Nanobody substitutions against a Streptomyces anti-sigma factor antagonist

Target, the anti-sigma factor antagonist (possibly one domain of it): MTEETSWLGGTAPDWPGGRAQNCVRVSECAEPGAWVVKVEGALDMDSMDPFAQALMAAAHRMPRVVVDASGVIFADSMFLNLLLRVRPETHVVVAAPRPNLRRLLELTGVDRVLDVCETVSDALS

Starting nanobody: EVQLAESGGGLVEPGGSLRLSCAASGRISSILAMGWGRQAPGKQRELVATILLLDITFYVDSVKGRFTISRDNAKNTVYLQMNSLKPEDTAVYYCNAISVSRDDGPQESWGQGTQVTVSS

In silico complex, binder last:
């Protein structure tokens, strides 16, 4: 119910009378041979910049970057485009996508060209 | 609601080329990706190429270097240029579109399909 509630119960039928300010949080953690970037919130053109900056910086420095997607409640093509653009620079792994993000990755076929893992632990192995 | 109309299929010899077209209409403003899938007899439909709104493209390995997806935004049309065709490329090719909204999440639309046959 939690993931369905994120899409249904959090009803954001439009940008309400105007766009609501979206709170996106990005945190980072170093691991042996990898960099973990955790992102939380709804990712779109207006909210993507903090995540994009962290991801691109990590891709320049690390042979593997794990995107912990467990807090992503919405993503659009900007998120997918970003992942695909950094793919040549580093081994990008998307970890713990919620059901709707997992479905988006499957429907677009992105999961056939990027690694997707159920947990961050699996992505680090 | 998104409607998709494919064209350009046909019969070709191995090594030949075809260009498929797909025009989108209806609620096109919610589309974030378009692509092509194919279904051979007795097999499941598989995605083969995708183009995102910023023209980032990707392909499954079996068609890399041979197939090219492109888009004409003014016509809301995507194309699949298929070169160096092999008998294993024989399938019905379907256009698809992925749309997303915060209310409904990811949704998928498919066209009616166009037959591509590669035979010697």
């Amino acid at each position: 119910m939690t993931e369905e509630t994120s899409w249904l119960g959090g009803t954001a039928p439009d940008w309400p009378g105007g766009r609501a300010q979206n709170c996106v949080r990005v945190s980072e953690c170093a691991e042996p041979g990898a960099w973990v970037v955790k992102v939380e919130g709804a990712l779109d053109m207006d909210s993507m910049d903090p995540f994009a900056q962290a991801l691109m910086a990590a891709a320049h420095r690390m042979p593997r970057v794990v995107v912990d997607a467990s807090g992503v409640i919405f993503a659009d093509s900007m998120f997918l485009n970003l992942l695909l653009r950094v793919r040549p620079e580093t081994h990008v792994v998307v970890a713990a996508p919620r059901p709707n993000l997992r479905r988006l990755l499957e429907l677009t076929g992105v999961d056939r060209v990027l690694d997707v893992c159920e947990t961050v632990s699996d992505a680090l192995s | 609601e998104v409607q998709l109309a494919e064209s350009g299929g046909g019969l070709v010899e191995p090594g030949g080329s075809l260009r498929l077209s797909c025009a989108a209409s209806g609620r096109i403003s919610s589309i974030l990706a378009m692509g092509w899938g194919r279904q051979a007899p007795g097999k499941q439909r598989e995605l083969v190429a995708t183009i995102l709104l910023l023209d980032i493209t990707f392909y499954v390995d079996s068609v890399k270097g041979r197939f090219t997806i492109s888009r004409d935004n003014a016509k809301n049309t995507v194309y699949l240029q298929m070169n160096s065709l092999k008998p294993e490329d024989t399938a019905v090719y379907y256009c698809n579109a992925i749309s997303v909204s915060r209310d409904d999440g990811p949704q998928e639309s498919w066209g009616q399909g166009t037959q591509v046959t590669v035979s010697s």

The site on the target combines a largely hydrophobic helical face, including Leu84, Leu104, Leu107 and Val110, with polar residues such as Ser77 and Thr108 and loops carrying Asp44 and Phe74. All structures and binding effects here are a prediction model's estimates, not measurements.

Numbering is sequential along each chain, not by an antibody scheme. Substituted residues belong to the binder, and the residues they touch belong to the target. Each design is built on and compared with the parent sequence, the best one so far.

The first design has alanine in place of both Ser101 and Pro106 in CDR3. Ser101 grazes Phe74, while Pro106 rests on Asn100 and Leu104 and hydrogen-bonds to Arg103 through its backbone. My read on the prediction is a probable loss in affinity. The binder shifts, and Ala106 keeps the hydrogen bond but leaves Asn100. Proline's ring may supply useful surface and stiffness.

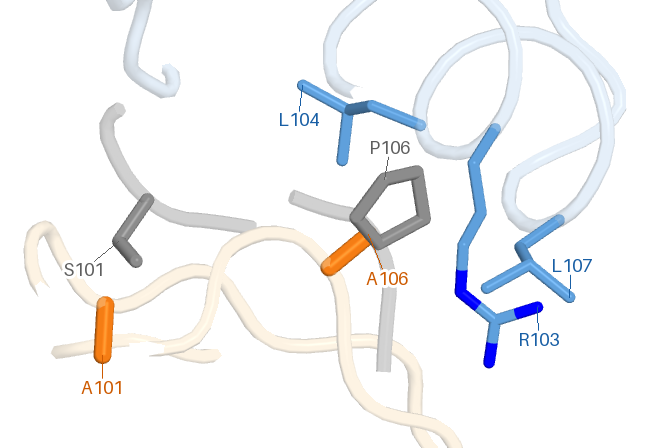
Alanines in place of Ser101 and Pro106 near target Arg103, Leu104 and Leu107, with the old binder overlaid on the new pose, old side chains gray, new ones orange and target residues blue. These views use one predicted model apiece and draw its polar contacts as dashes; the description keeps to bonds found in a majority of the models.

Next come phenylalanine in place of Ile56, a CDR2 residue lying against Asn81, Leu84 and Arg85, and serine in place of Pro106, which meets Asn100, Arg103 and Leu104. Predicted affinity decreases. In a shifted pose, Phe56 touches only Leu84 and Ser106 keeps only the backbone bond. Either loss of packing could be responsible.

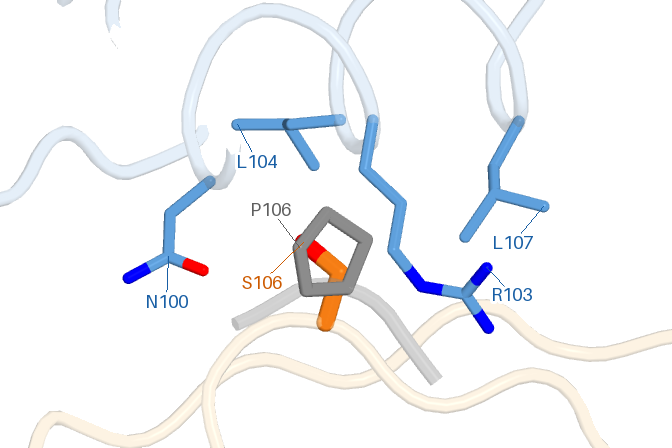
Serine in place of Pro106, old binder overlaid, near target Asn100, Arg103, Leu104 and Leu107.

Another design puts glutamine in place of Leu32, which contacts Asp76, Ser77 and Leu104 from CDR1, and lysine in place of Leu52, which contacts Leu80 and Asn81 from CDR2. Its modelled hold on the target is far looser. The model cannot place it reliably, so there are no contacts to interpret, though burying lysine's charge beside a leucine would plausibly be costly.

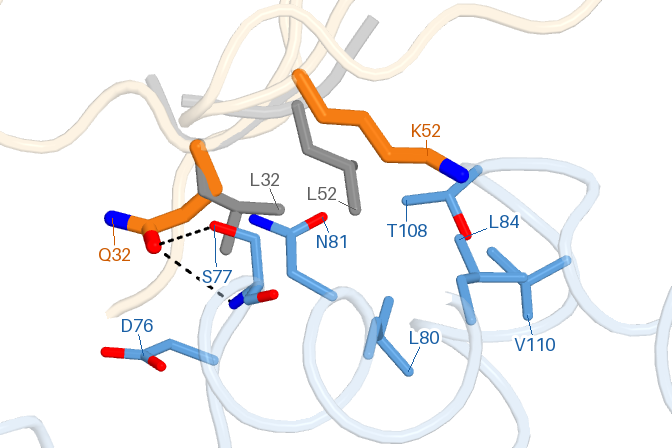
Glutamine in place of Leu32 and lysine in place of Leu52, with target Ser77, Leu80 and Asn81.

Three substitutions follow together: threonine in place of Ile28, asparagine in place of Leu53 and leucine in place of Phe58. Ile28 has no lasting contact, Leu53 touches Ser77, and Phe58 covers Leu84, Thr108, Gly109, Val110 and Val113. In this model, the binder appears better at binding, and all three are carried forward. Asn53 hydrogen-bonds to Ser77, Leu58 rests on Val110 and Val113, and Thr28 stays clear of the target. Pairing an amide with serine's hydroxyl may help, but no substitution is isolated.

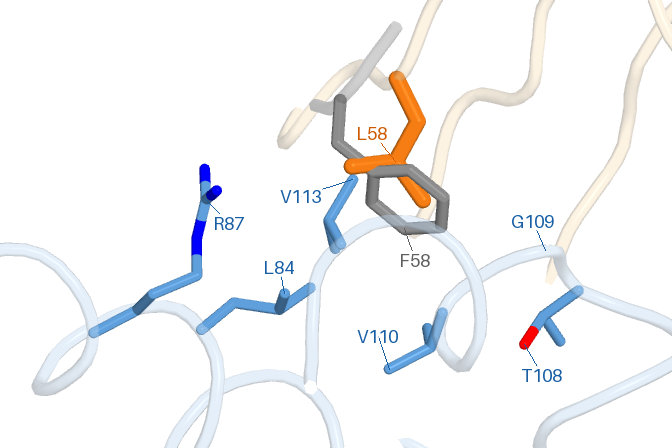
Leucine in place of Phe58, near target Leu84, Val110 and Val113.

The next design has phenylalanine in place of Leu58, which sits on Val110 and Val113, and lysine in place of Arg102. That CDR3 arginine forms a salt bridge with Asp44, leans on Phe74 and bonds backbone to backbone with Gly17. The predicted bond with the target is weaker than in the parent sequence. Phe58 meets Gly109 and Val113. Lys102 keeps Asp44 and Phe74 but loses Gly17, suggesting that charge alone does not replace arginine.

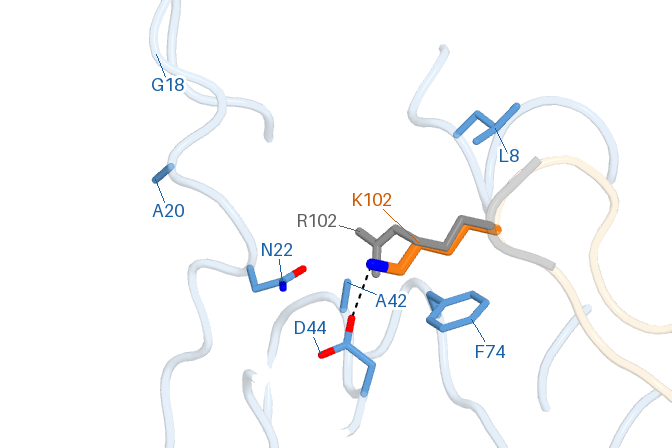
Lysine in place of Arg102, near target Ala42, Asp44 and Phe74.

Lysine in place of Arg102, the partner of Gly17, Asp44 and Phe74, is then paired with leucine in place of Ser101, whose backbone bonds to Trp15. I read the prediction as a probable drop in affinity. The salt bridge survives, but both backbone bonds go and Leu101 finds no stable partner. CDR3 may sit less well against the target's N-terminal stretch.

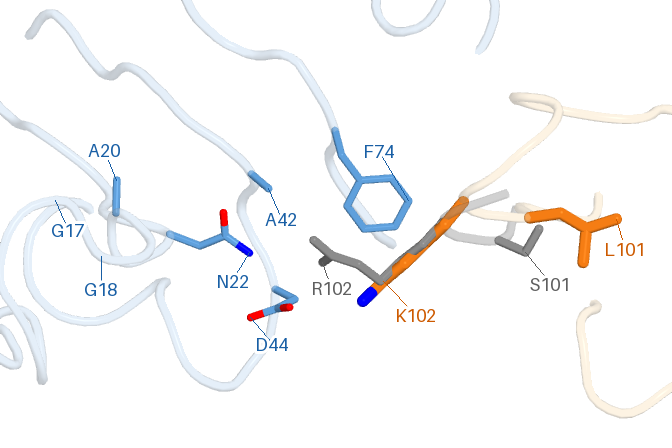
Leucine in place of Ser101 and lysine in place of Arg102, near target Gly17, Asp44 and Phe74.

Tyrosine goes in place of both Leu58, on Val110 and Val113, and Val100, which here touches Trp15. Computed affinity falls sharply. The binder moves, with Tyr58 on Arg112 and Tyr100 on Phe74 and Leu104. Hydrogen bonds from binder Thr50 to Thr108 and from binder Asn53 to Ser77 disappear. The two rings may be too bulky for the previous fit.

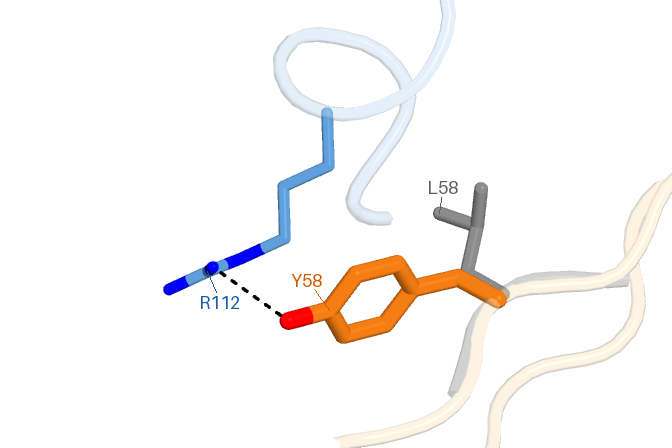
Tyrosine in place of Leu58, old binder overlaid, beside target Arg112.

Next are proline in place of Asn53, the hydrogen-bond partner of Ser77, and valine in place of Ile98, which lies on Leu107 and Thr108 from CDR3. The modelled hold is firmer, and this design becomes the parent sequence. Val98 keeps both contacts, Pro53 settles on Asn81 and Leu84, and binder Leu32, Ala33 and Leu52 gain packing. A closer nonpolar fit may outweigh the hydrogen bonds lost at binder positions 50 and 53.

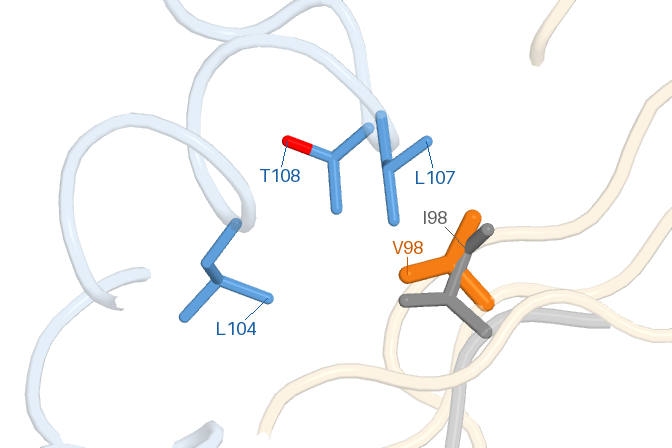
Valine in place of Ile98, near target Leu104, Leu107 and Thr108.

Phenylalanine in place of Leu32, now on Ser77, Leu80 and Leu104, comes with isoleucine in place of Leu58, now on Gly109, Arg112 and Val113. The model leaves the binder about as good at binding as before. In a shifted pose, Phe32 trades Leu104 for Thr108 and Val110, Ile58 leaves Gly109, and binder Leu52 loses Thr108 and Val110. Gains and losses seem to cancel.

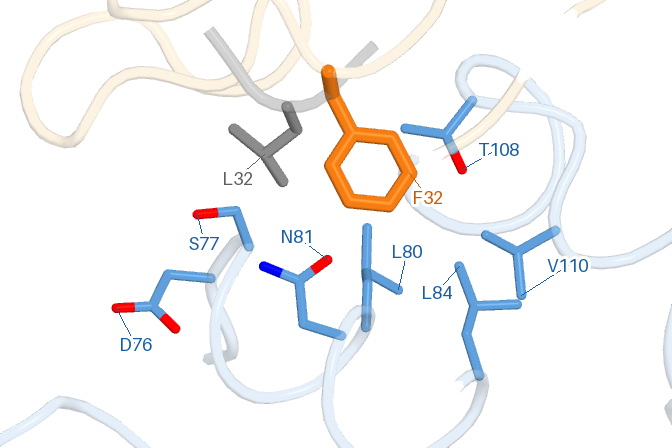
Phenylalanine in place of Leu32, near target Ser77, Leu80, Thr108 and Val110.

Another design has phenylalanine in place of Leu58 and tyrosine in place of Arg102. The leucine touches Gly109, Arg112 and Val113, and the arginine Gly17, Asp44 and Phe74. The predicted bond is about as strong as in the parent sequence. Phe58 loses Val113. Tyr102 hydrogen-bonds to Asp44, bonds through its backbone to Gly17 and Gly18, and lies against Pro16, Arg19, Ala42 and Phe74. This broad contact may compensate for the missing salt bridge.

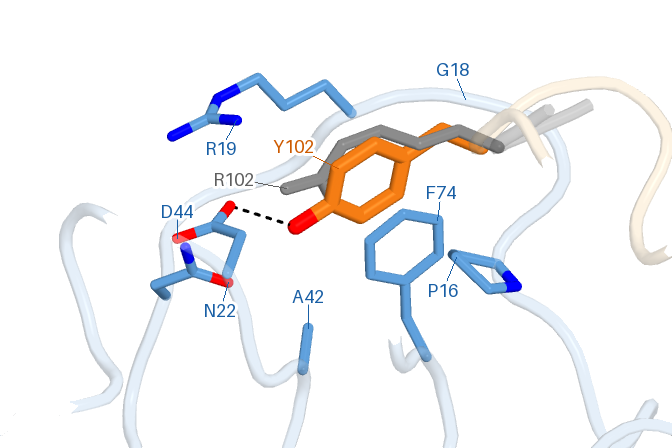
Tyrosine in place of Arg102, near target Pro16, Arg19, Asp44 and Phe74.

Proline in place of Leu32, which meets Ser77, Leu80 and Leu104, is combined with phenylalanine in place of Leu52, which meets Thr108 and Val110. My read is probably no real difference in predicted affinity. The binder repositions and Pro32 only brushes Ser77, but Phe52 adds Leu80 and Leu84, perhaps replacing the lost hydrophobic contact.

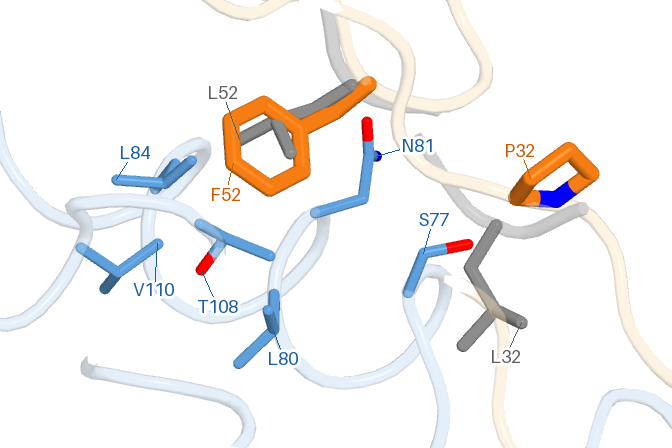
Proline in place of Leu32 and phenylalanine in place of Leu52, old binder overlaid, near target Ser77, Leu80 and Leu84.

Asparagine then goes in place of both Leu32, on Ser77, Leu80 and Leu104, and Pro53, on Asn81 and Leu84. Predicted affinity increases, and both substitutions enter the parent sequence. The pose shifts, both asparagines hydrogen-bond to Ser77, and Asn32 also bonds to its backbone. Binder Thr50 regains the Thr108 backbone. Short amides appear well matched to this polar spot.

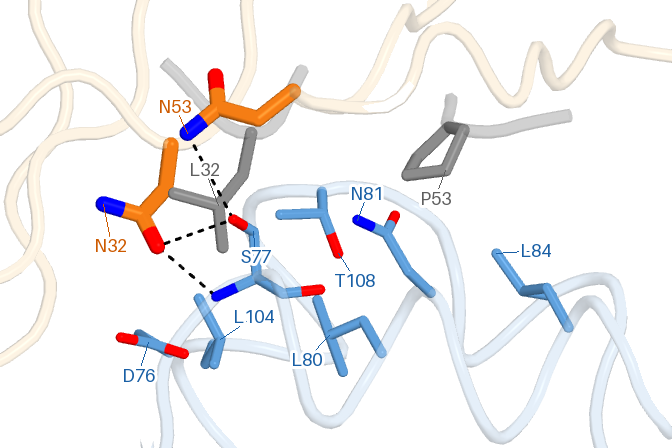
Asparagines in place of Leu32 and Pro53, near target Asp76, Ser77 and Asn81.

The following design has glycine in place of Arg27, isoleucine in place of Asn53 and alanine in place of Val100. Arg27 has no consistent partner, Asn53 bonds to Ser77, and Val100 rests on Phe74 and Asp76. The modelled hold is much looser. Ile53 touches Ser77 and Met78 without a hydrogen bond, and neither Gly27 nor Ala100 keeps a contact. The lost bond and lost packing may both contribute.

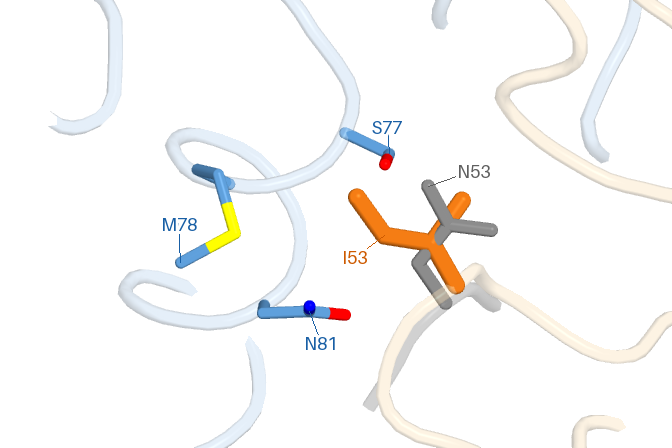
Isoleucine in place of Asn53, near target Ser77, Met78 and Asn81.

Tyrosine in place of Leu52, which touches Thr108, comes with glycine in place of Asp104, which has no regular contact. In this model, the binder appears far worse at binding. Tyr52 adds Leu84 and Val110 and bonds to the Thr108 backbone, while binder Thr50 loses that bond. The contacts do not explain so large a drop. Tyrosine's hydroxyl may compete with Thr50, or glycine may loosen CDR3.

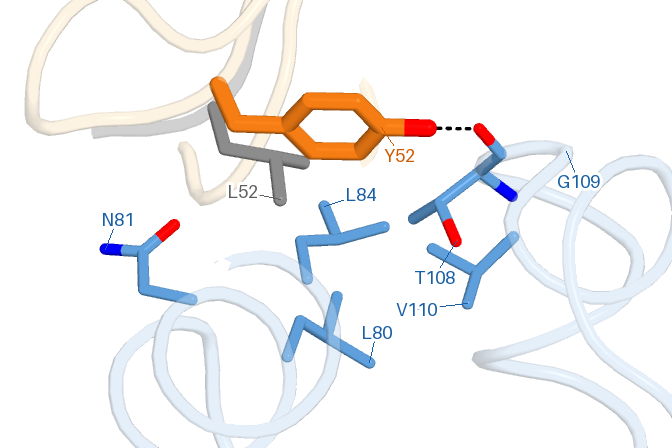
Tyrosine in place of Leu52, near target Leu84, Thr108 and Val110.

Methionine in place of both Arg27 and Ser101 accompanies arginine in place of Gly105. Of the old residues, only Ser101 reaches the target, skimming Phe74. The predicted bond is about as strong as in the parent sequence. The methionines add no contact, and Arg105 lies against Arg103, where like-charge repulsion may offset the packing.

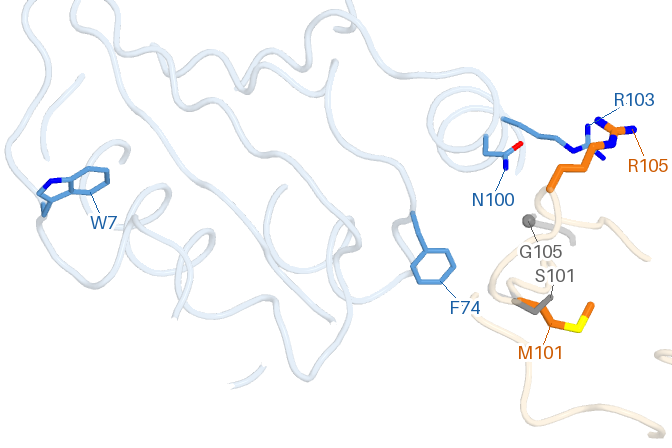
Methionine in place of Ser101 and arginine in place of Gly105, near target Phe74 and Arg103.

The best design carries Thr28, Asn32, Asn53, Leu58 and Val98. It has a confidently modelled interface and is predicted to bind far better than the starting nanobody.

Its sequence: EVQLAESGGGLVEPGGSLRLSCAASGRTSSINAMGWGRQAPGKQRELVATILNLDITLYVDSVKGRFTISRDNAKNTVYLQMNSLKPEDTAVYYCNAVSVSRDDGPQESWGQGTQVTVSS

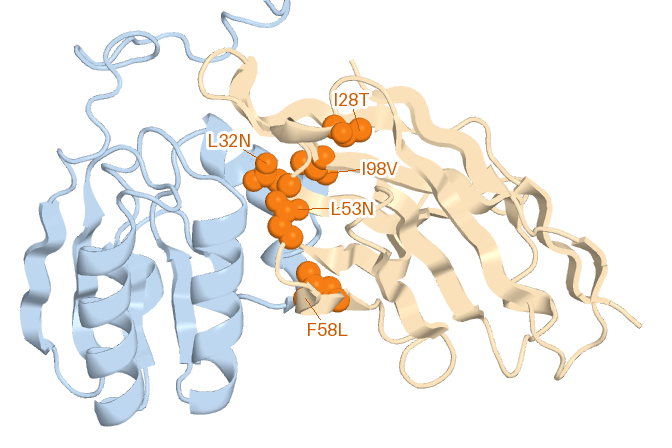
The final complex, target pale blue and binder pale orange, with side chains that differ from the start as orange spheres.

Because substitutions came in groups, the advice for single positions is inference. The predictions favor asparagines at binder positions 32 and 53 around target Ser77, although proline at 53 also features in an improved design. They favor moderate aliphatic side chains on the helical face: binder Leu52 on Thr108, Ile56 on Asn81 and Leu84, Leu58 on Val110 and Val113, and Val98 on Leu107, with binder Thr50 bonding to the Thr108 backbone. In CDR3 they favor Val100 on target Phe74, Pro106 on target Asn100 and Leu104, and arginine or possibly tyrosine at 102 facing target Asp44.

The substitutions to avoid, seen only in designs predicted to be weaker, include lysine or tyrosine at binder position 52, isoleucine at 53, tyrosine at 58, alanine or tyrosine at 100, lysine at 102, and alanine or serine at 106.